Interviewer: The target is a cold shock domain-containing protein from Streptomyces: MPNTRTTSGTVLWRSPRGEFGLITPDGDGQPDLFVHRCDMATEPGAGQPAEGDAVVYELCDSARGPWARNVRKRD

The starting design is a 93-residue minibinder: SKKFSKFTLDQVKFYFKRAIILIKRIAKKKKKFSEEIQKEIEEIIDEYFSLLSQLFEIVRKDEQTEEEEEQIEQISQQLENLQDLLQELVEEN

In silico complex, binder last:
């Protein structure tokens, strides 16, 4: 299948109530990505990705700056 | 005026990054703080990200109401105050 439409990384940190997170992209040298919880998937029974979880996401590189969307646990 | 939007997602990211820097500083010097100071820091961080989340939800919309514009001003002032307080607690203790 073609060009990946998703990018992968690891959740570096979550804010106290999970309002925000930081994702460290795979492929060193890239800056950590800001994500708001409304852009993180909530799995039934599992909740949202936690610190240390491997995730996949869509990179939004718009005029508003880089951020992650559709953040989901990998596998 | 629509042309004069002072609060964008870039502004939210700015406040977010500033808080992350202070949090990393706190983690580096953990356990130097008394229990009371640790609790104060925790409460300030909780409130900071709660307010920042509210701000994010307002500014991500294409348009804001007059009430929302007032909220942006009030929230941004609160964020600045909390940032200053947190920085003082970390640097003075």

Where do they meet?

Designer: On target strands that expose W13, F20, L22, F34, H36 and W67, bordered by loops carrying P16, E19, D39 and R64. Binder helices 1 and 2 cover this largely aromatic patch. All structures and outcomes here are computed, not measured. Mutations are always in the binder, and each design is compared with the best so far, the incumbent.

Interviewer: What does D10Q+K13R+F16Y+S53I do?

Designer: On helix 1, D10 has no stable partner, K13 touches target F34, and F16 meets target W13, F20, L22 and F34. On helix 2, S53 touches target E19 and F20 and hydrogen-bonds to H36. Predicted binding is reduced. No reliable pose emerges, and no single mutation can be blamed.

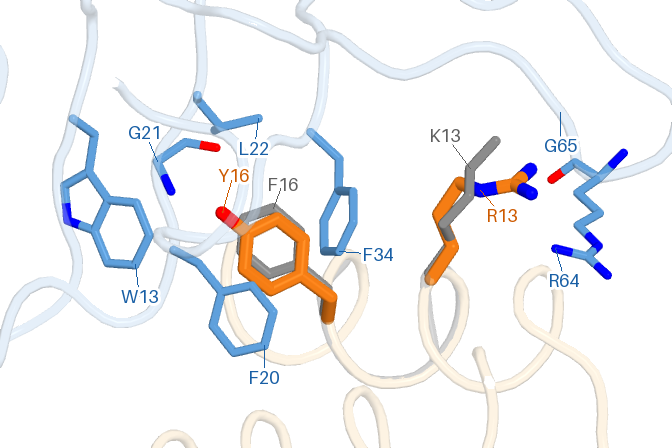
F16Y and K13R overlaid on the earlier pose, with old side chains gray, new ones orange, and target residues including W13, F20 and F34 blue. Only one of the repeated predictions is pictured each time, with dashes for its possible hydrogen bonds; the text goes by what most predictions agree on, which may be fewer bonds.

Interviewer: And D10F+F56W+R60K+E92A?

Designer: D10 and helix 3's E92 lack steady contacts. On helix 2, F56 rests against target F20, F34 and H36, while R60 forms a salt bridge with target D39. This design comes out behind in the prediction, with a placement too uncertain to say why.

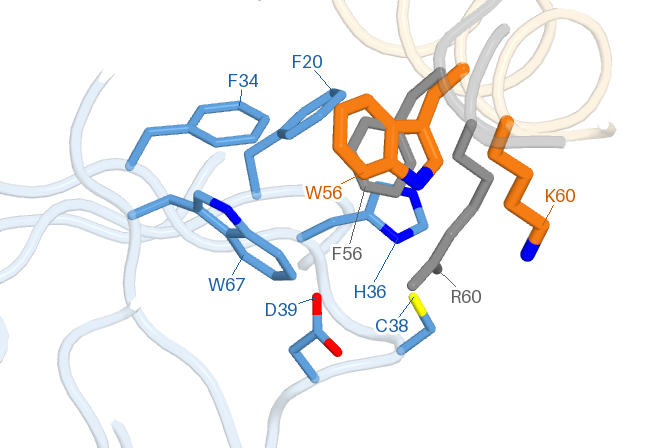
F56W and R60K near target F20, H36 and D39.

Interviewer: What about K13I+F49H+S53I+E57K?

Designer: Besides K13 on target F34 and S53 on target H36, this changes two more helix 2 residues: F49, covering target W13, S15, P16 and F20, and E57, touching target H36. It is inferior by the score, and there is no dependable pose to interpret.

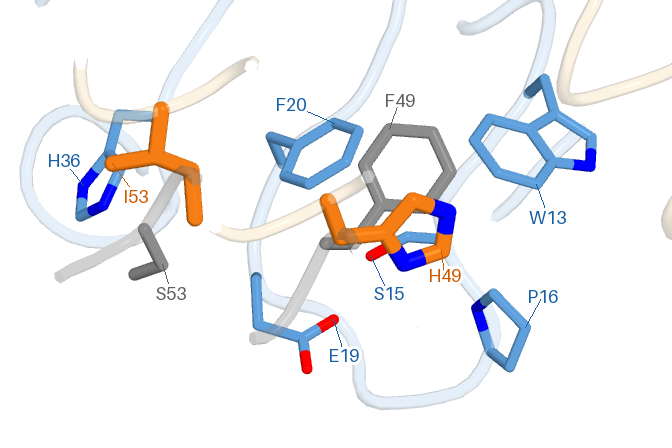
F49H and S53I near target W13, P16 and H36.

Interviewer: Take F49W alone, at the position covering target W13, S15, P16 and F20.

Designer: Predicted binding is essentially unchanged, so the incumbent stays. Tryptophan keeps the same partners, while binder I45 loses target P16. There seems to be room for a larger ring, but no net benefit.

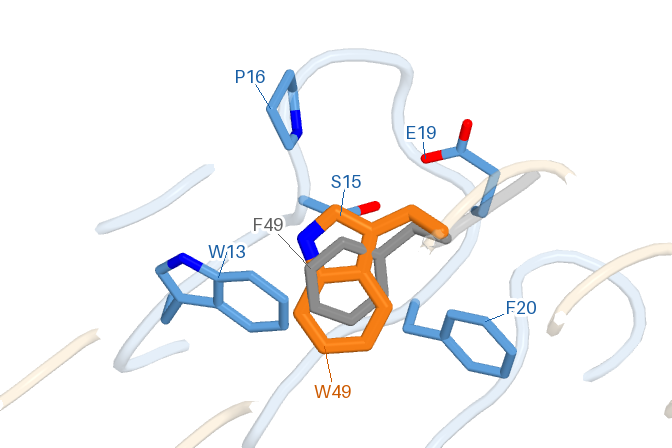
F49W beside target W13, P16 and F20.

Interviewer: S53V replaces the serine that hydrogen-bonds to target H36. What follows?

Designer: Predicted affinity is much lower, with no trustworthy pose. Valine lacks the hydroxyl and branches close to the backbone, so it may both forfeit the bond and crowd the site.

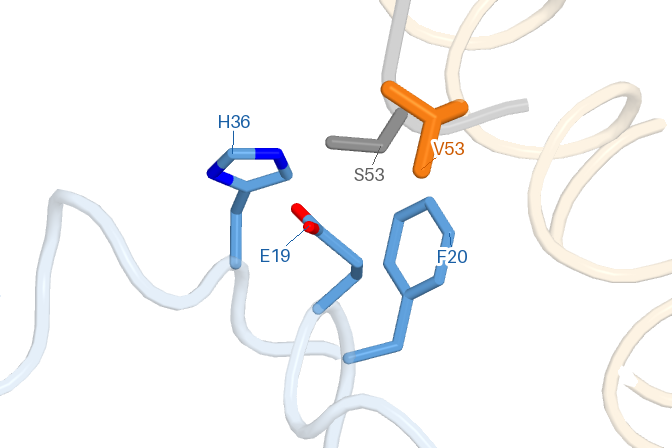
S53V beside target E19, F20 and H36.

Interviewer: What about F56V, where the ring meets target F20, F34 and H36?

Designer: The modelled interface deteriorates. The new contacts are uncertain, but valine is probably too short to reach across those target rings.

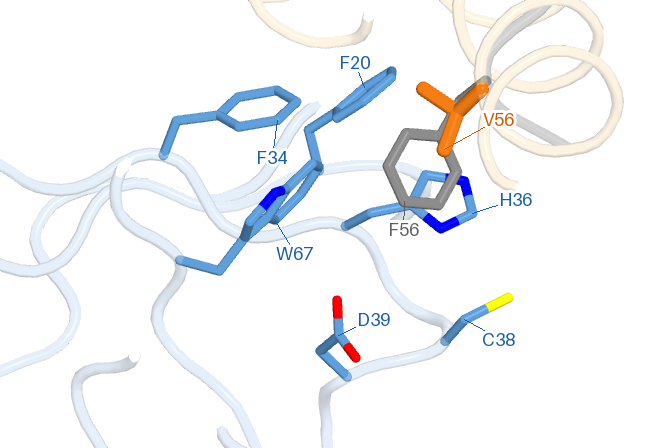
F56V near target F20, F34 and H36.

Interviewer: And F56T, facing the same rings?

Designer: It also falls behind in the prediction, without a settled pose. Threonine is about valine's size but polar, so the two results suggest that the missing ring matters, whatever the small replacement's polarity.

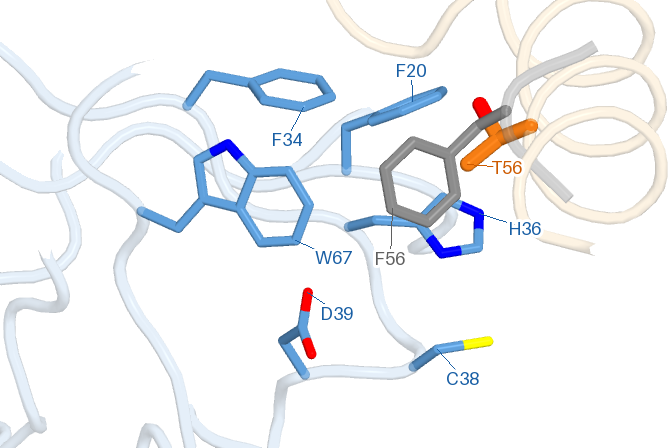
F56T near target F20, F34 and H36.

Interviewer: F16L changes the helix 1 residue lying against target W13, F20, L22 and F34. How does it fare?

Designer: Predicted binding is greatly improved, and this becomes the incumbent. L16 touches target F20, F34 and W67. Binder V12 gains target F20 and W67, and binder K13 also reaches W67, although binder F49 loses target F20 and binder F56 loses target F34. Leucine is still hydrophobic but smaller, which may let helix 1 settle more comfortably among the target's rings.

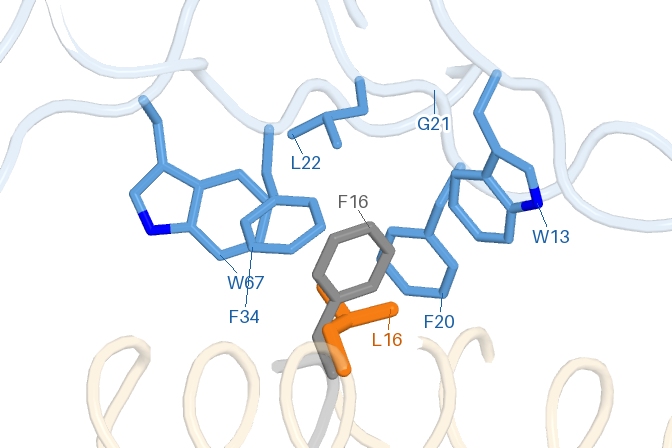
F16L among target W13, F20, F34 and W67.

Interviewer: With L16 carried forward, S53 touches target E19 and bonds to H36. What does S53D do?

Designer: It is far inferior by the score. Aspartate keeps the hydrogen bond and touches target F20, but places a negative charge beside target E19. Repulsion is a likely cost.

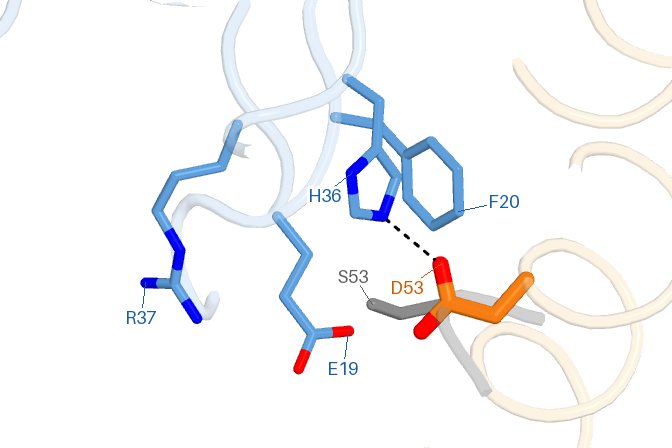
S53D beside target E19, F20 and H36.

Interviewer: And S53E, replacing that same partner of target H36?

Designer: Predicted affinity is again much lower. The hydrogen bond survives, but packing rearranges elsewhere, with binder V12 and K13 losing target W67. Bonding to the histidine is apparently not enough, and serine's small size and neutrality may matter too.

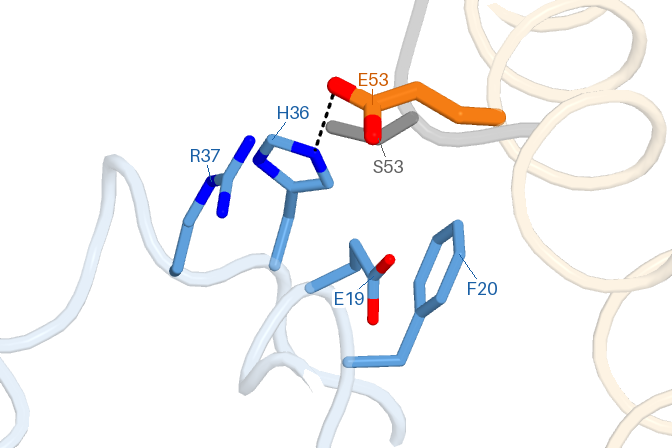
S53E beside target E19, H36 and R37.

Interviewer: On helix 1, I20 now touches target W13 and F34. What happens with I20T?

Designer: Predicted binding is reduced. Threonine only grazes target W13, and binder K17 loses target F34. A shorter, more polar side chain probably covers those aromatic surfaces less well.

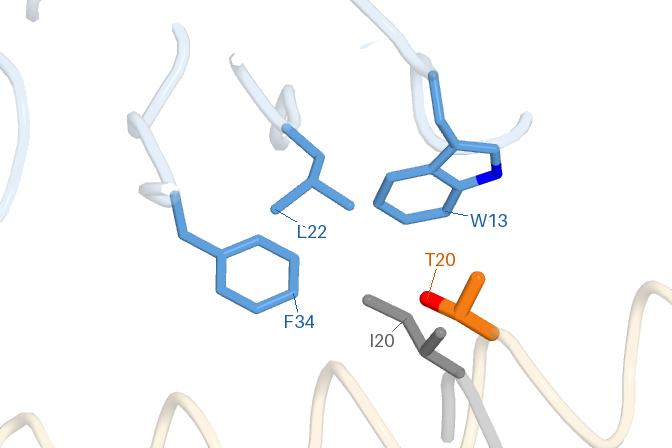
I20T near target W13, L22 and F34.

Interviewer: How about L16H+I20L+S50Y+F56H?

Designer: L16 meets target F20, F34 and W67, and I20 meets target W13 and F34. On helix 2, S50 brushes target E19, while F56 contacts target F20, H36 and W67. The modelled interface deteriorates sharply, leaving no credible pose. Polar histidines may suit the hydrophobic centre poorly, though their effect isn't isolated.

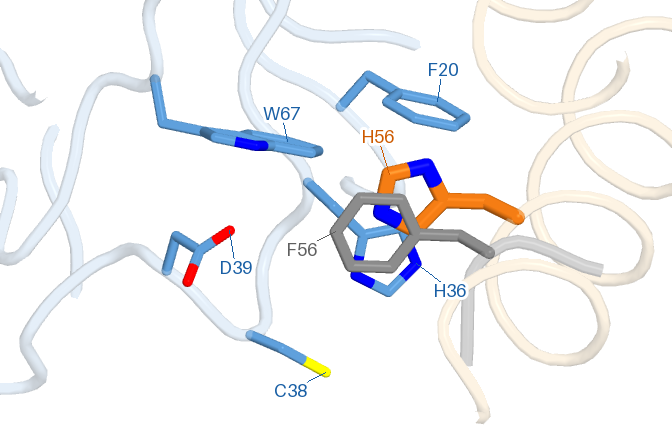
F56H near target F20, H36 and W67.

Interviewer: And L16F+I45A+F49Y+F56L?

Designer: L16 and F56 share target F20 and W67. On helix 2, I45 touches target P16, and F49 covers target W13, S15 and P16. The design comes out far behind in the prediction, with its placement unresolved. Undoing F16L plausibly contributes, but the other mutations could too.

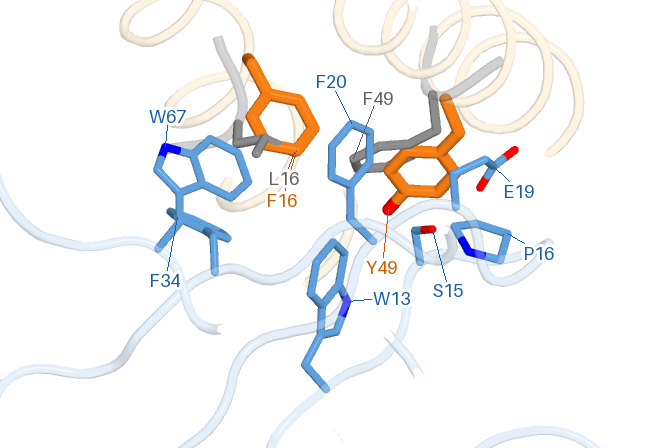
F49Y and L16F overlaid on the earlier pose, near target W13, P16 and F34.

Interviewer: What does L9T+K13Y+I20F+F49K give?

Designer: On helix 1, L9 touches target W67, K13 target F34 and W67, and I20 target W13 and F34. F49 lies over target W13, S15 and P16. Predicted binding is greatly reduced. Without a reliable pose, lysine's charge on a hydrophobic patch is only one possible cause.

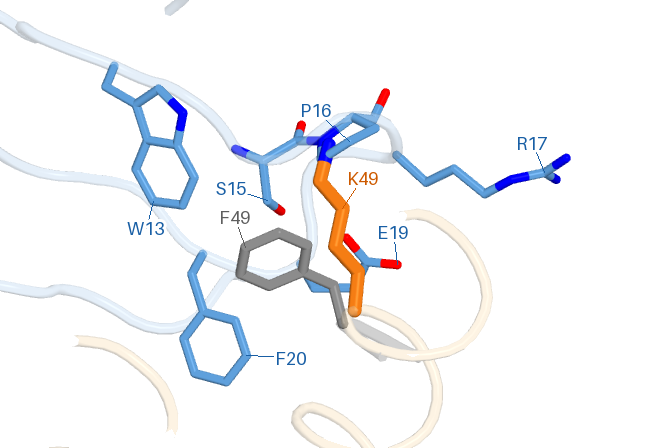
F49K overlaid on the earlier pose, near target W13, P16 and R17.

Interviewer: Consider F56Y, where phenylalanine contacts target F20, H36 and W67.

Designer: It is about level by the score and isn't kept. Tyrosine preserves those contacts and adds a hydrogen bond to target D39. That bond may only repay the cost of taking both polar groups away from water.

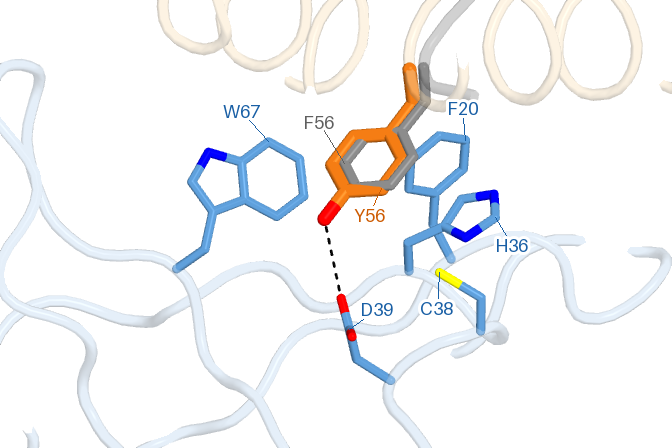
F56Y near target F20, H36, D39 and W67.

Interviewer: What about F49L, over target W13, S15 and P16?

Designer: Predicted affinity is far lower. Leucine touches target W13, P16 and F20, but the binder shifts, and its V12 and K13 lose target W67. Since tryptophan is tolerated here, a broad, flat ring may help hold the binder's orientation.

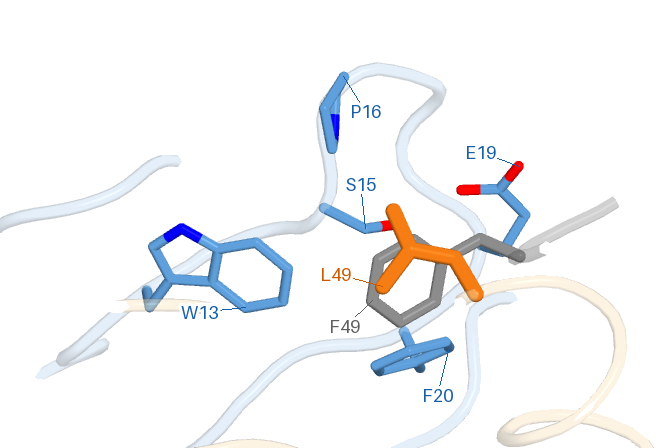
F49L beside target W13, P16 and F20.

Interviewer: How does L9F+K17L+F56Y+E57F fare?

Designer: On helix 1, L9 touches target W67 and K17 target F34. On helix 2, F56 meets target F20, H36 and W67, and E57 target H36. The design is superior by the score and becomes the incumbent.

F9 lies against target F34, R64 and W67, with a backbone-to-backbone hydrogen bond to R64. L17 reaches target L22, and F57 covers target H36 and C38. Y56 meets target F20, F34 and H36 and bonds to D39. Binder K13 trades its packing for a hydrogen bond to the backbone of target D32. Wider hydrophobic coverage may explain the gain, but no single mutation earns the credit, and F56Y alone is neutral.

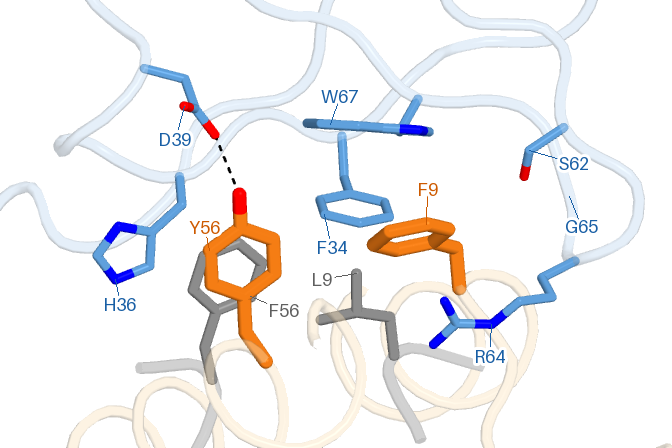
F56Y and L9F near target F34, D39, R64 and W67.

Interviewer: With those four retained, S53 still bonds to target H36. What does S53E do here?

Designer: Predicted binding is reduced. Glutamate keeps that bond, contacts target E19, F20 and H36, and forms a salt bridge with target R37. However, binder V12 and L16 lose target F34, and binder L17 loses target L22. Accommodating the long, charged side chain may cost more than its new contacts return.

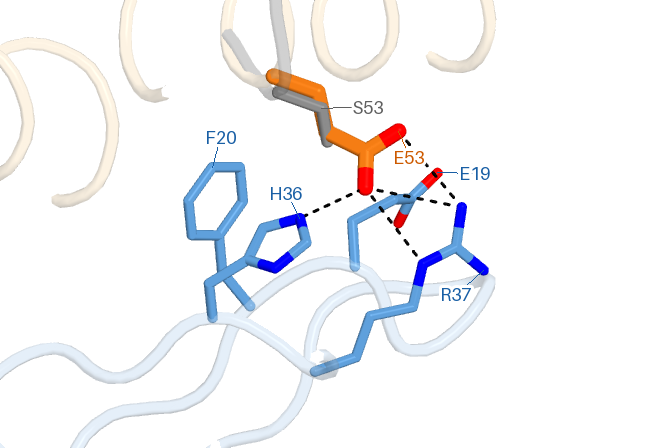
S53E among target E19, F20, H36 and R37.

Interviewer: And F9V+L16F+I45F+Y56H?

Designer: F9 contacts target F34, R64 and W67, L16 target W13, F20 and F34, and I45 target P16. Y56 sits among the target's rings and bonds to its D39. The modelled interface deteriorates greatly. V9 loses target F34, F16 exchanges target W13 for S15, F45 has no lasting contact, and H56 keeps its packing but lacks the bond to target D39. These losses may add up, but their shares can't be separated.

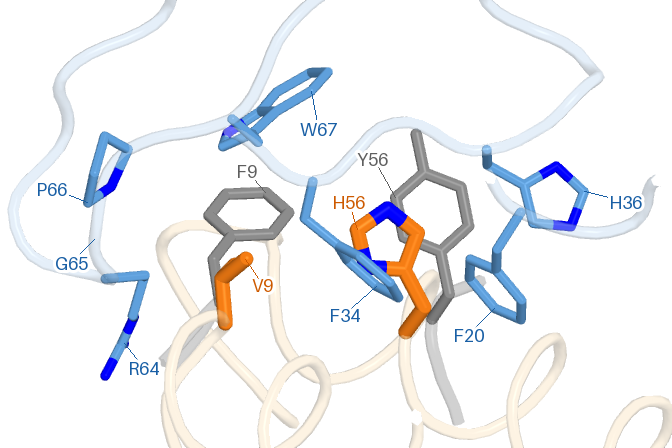
F9V and Y56H near target F34, H36, R64 and W67.

Interviewer: Which design is best overall?

Designer: L9F+F16L+K17L+F56Y+E57F, which is far ahead of the start in the prediction and has a confidently modelled interface: SKKFSKFTFDQVKFYLLRAIILIKRIAKKKKKFSEEIQKEIEEIIDEYFSLLSQLYFIVRKDEQTEEEEEQIEQISQQLENLQDLLQELVEEN

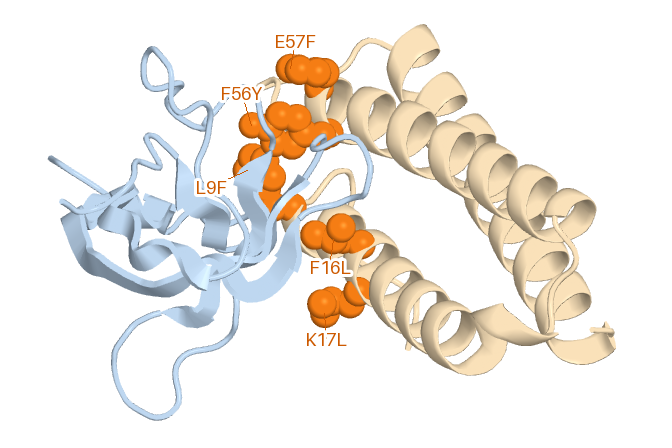
The whole final complex, with the target pale blue, the binder pale orange, and side chains that differ from the start as orange spheres.

Interviewer: So what does this target want from a binder?

Designer: The predictions favor well-fitted hydrophobic coverage of target W13, F20, F34 and W67. On binder helix 1, the clearest preference is leucine over phenylalanine at 16, followed by isoleucine over threonine at 20. On helix 2, they favor phenylalanine or tryptophan at 49, phenylalanine or tyrosine at 56, and a small, neutral serine at 53 bonding to target H36.

Binder F9, L17 and F57 extend the coverage, though they are supported only as a group with Y56. At the rim of the model, binder D46 and R60 form salt bridges with target R17 and D39 respectively, and the binder's backbone hydrogen-bonds to target R64.

The predictions argue against leucine at binder position 49, small side chains at 56, and valine or acids at 53. An extra hydrogen bond or salt bridge does not by itself raise predicted affinity, so it should not come at the expense of the central packing.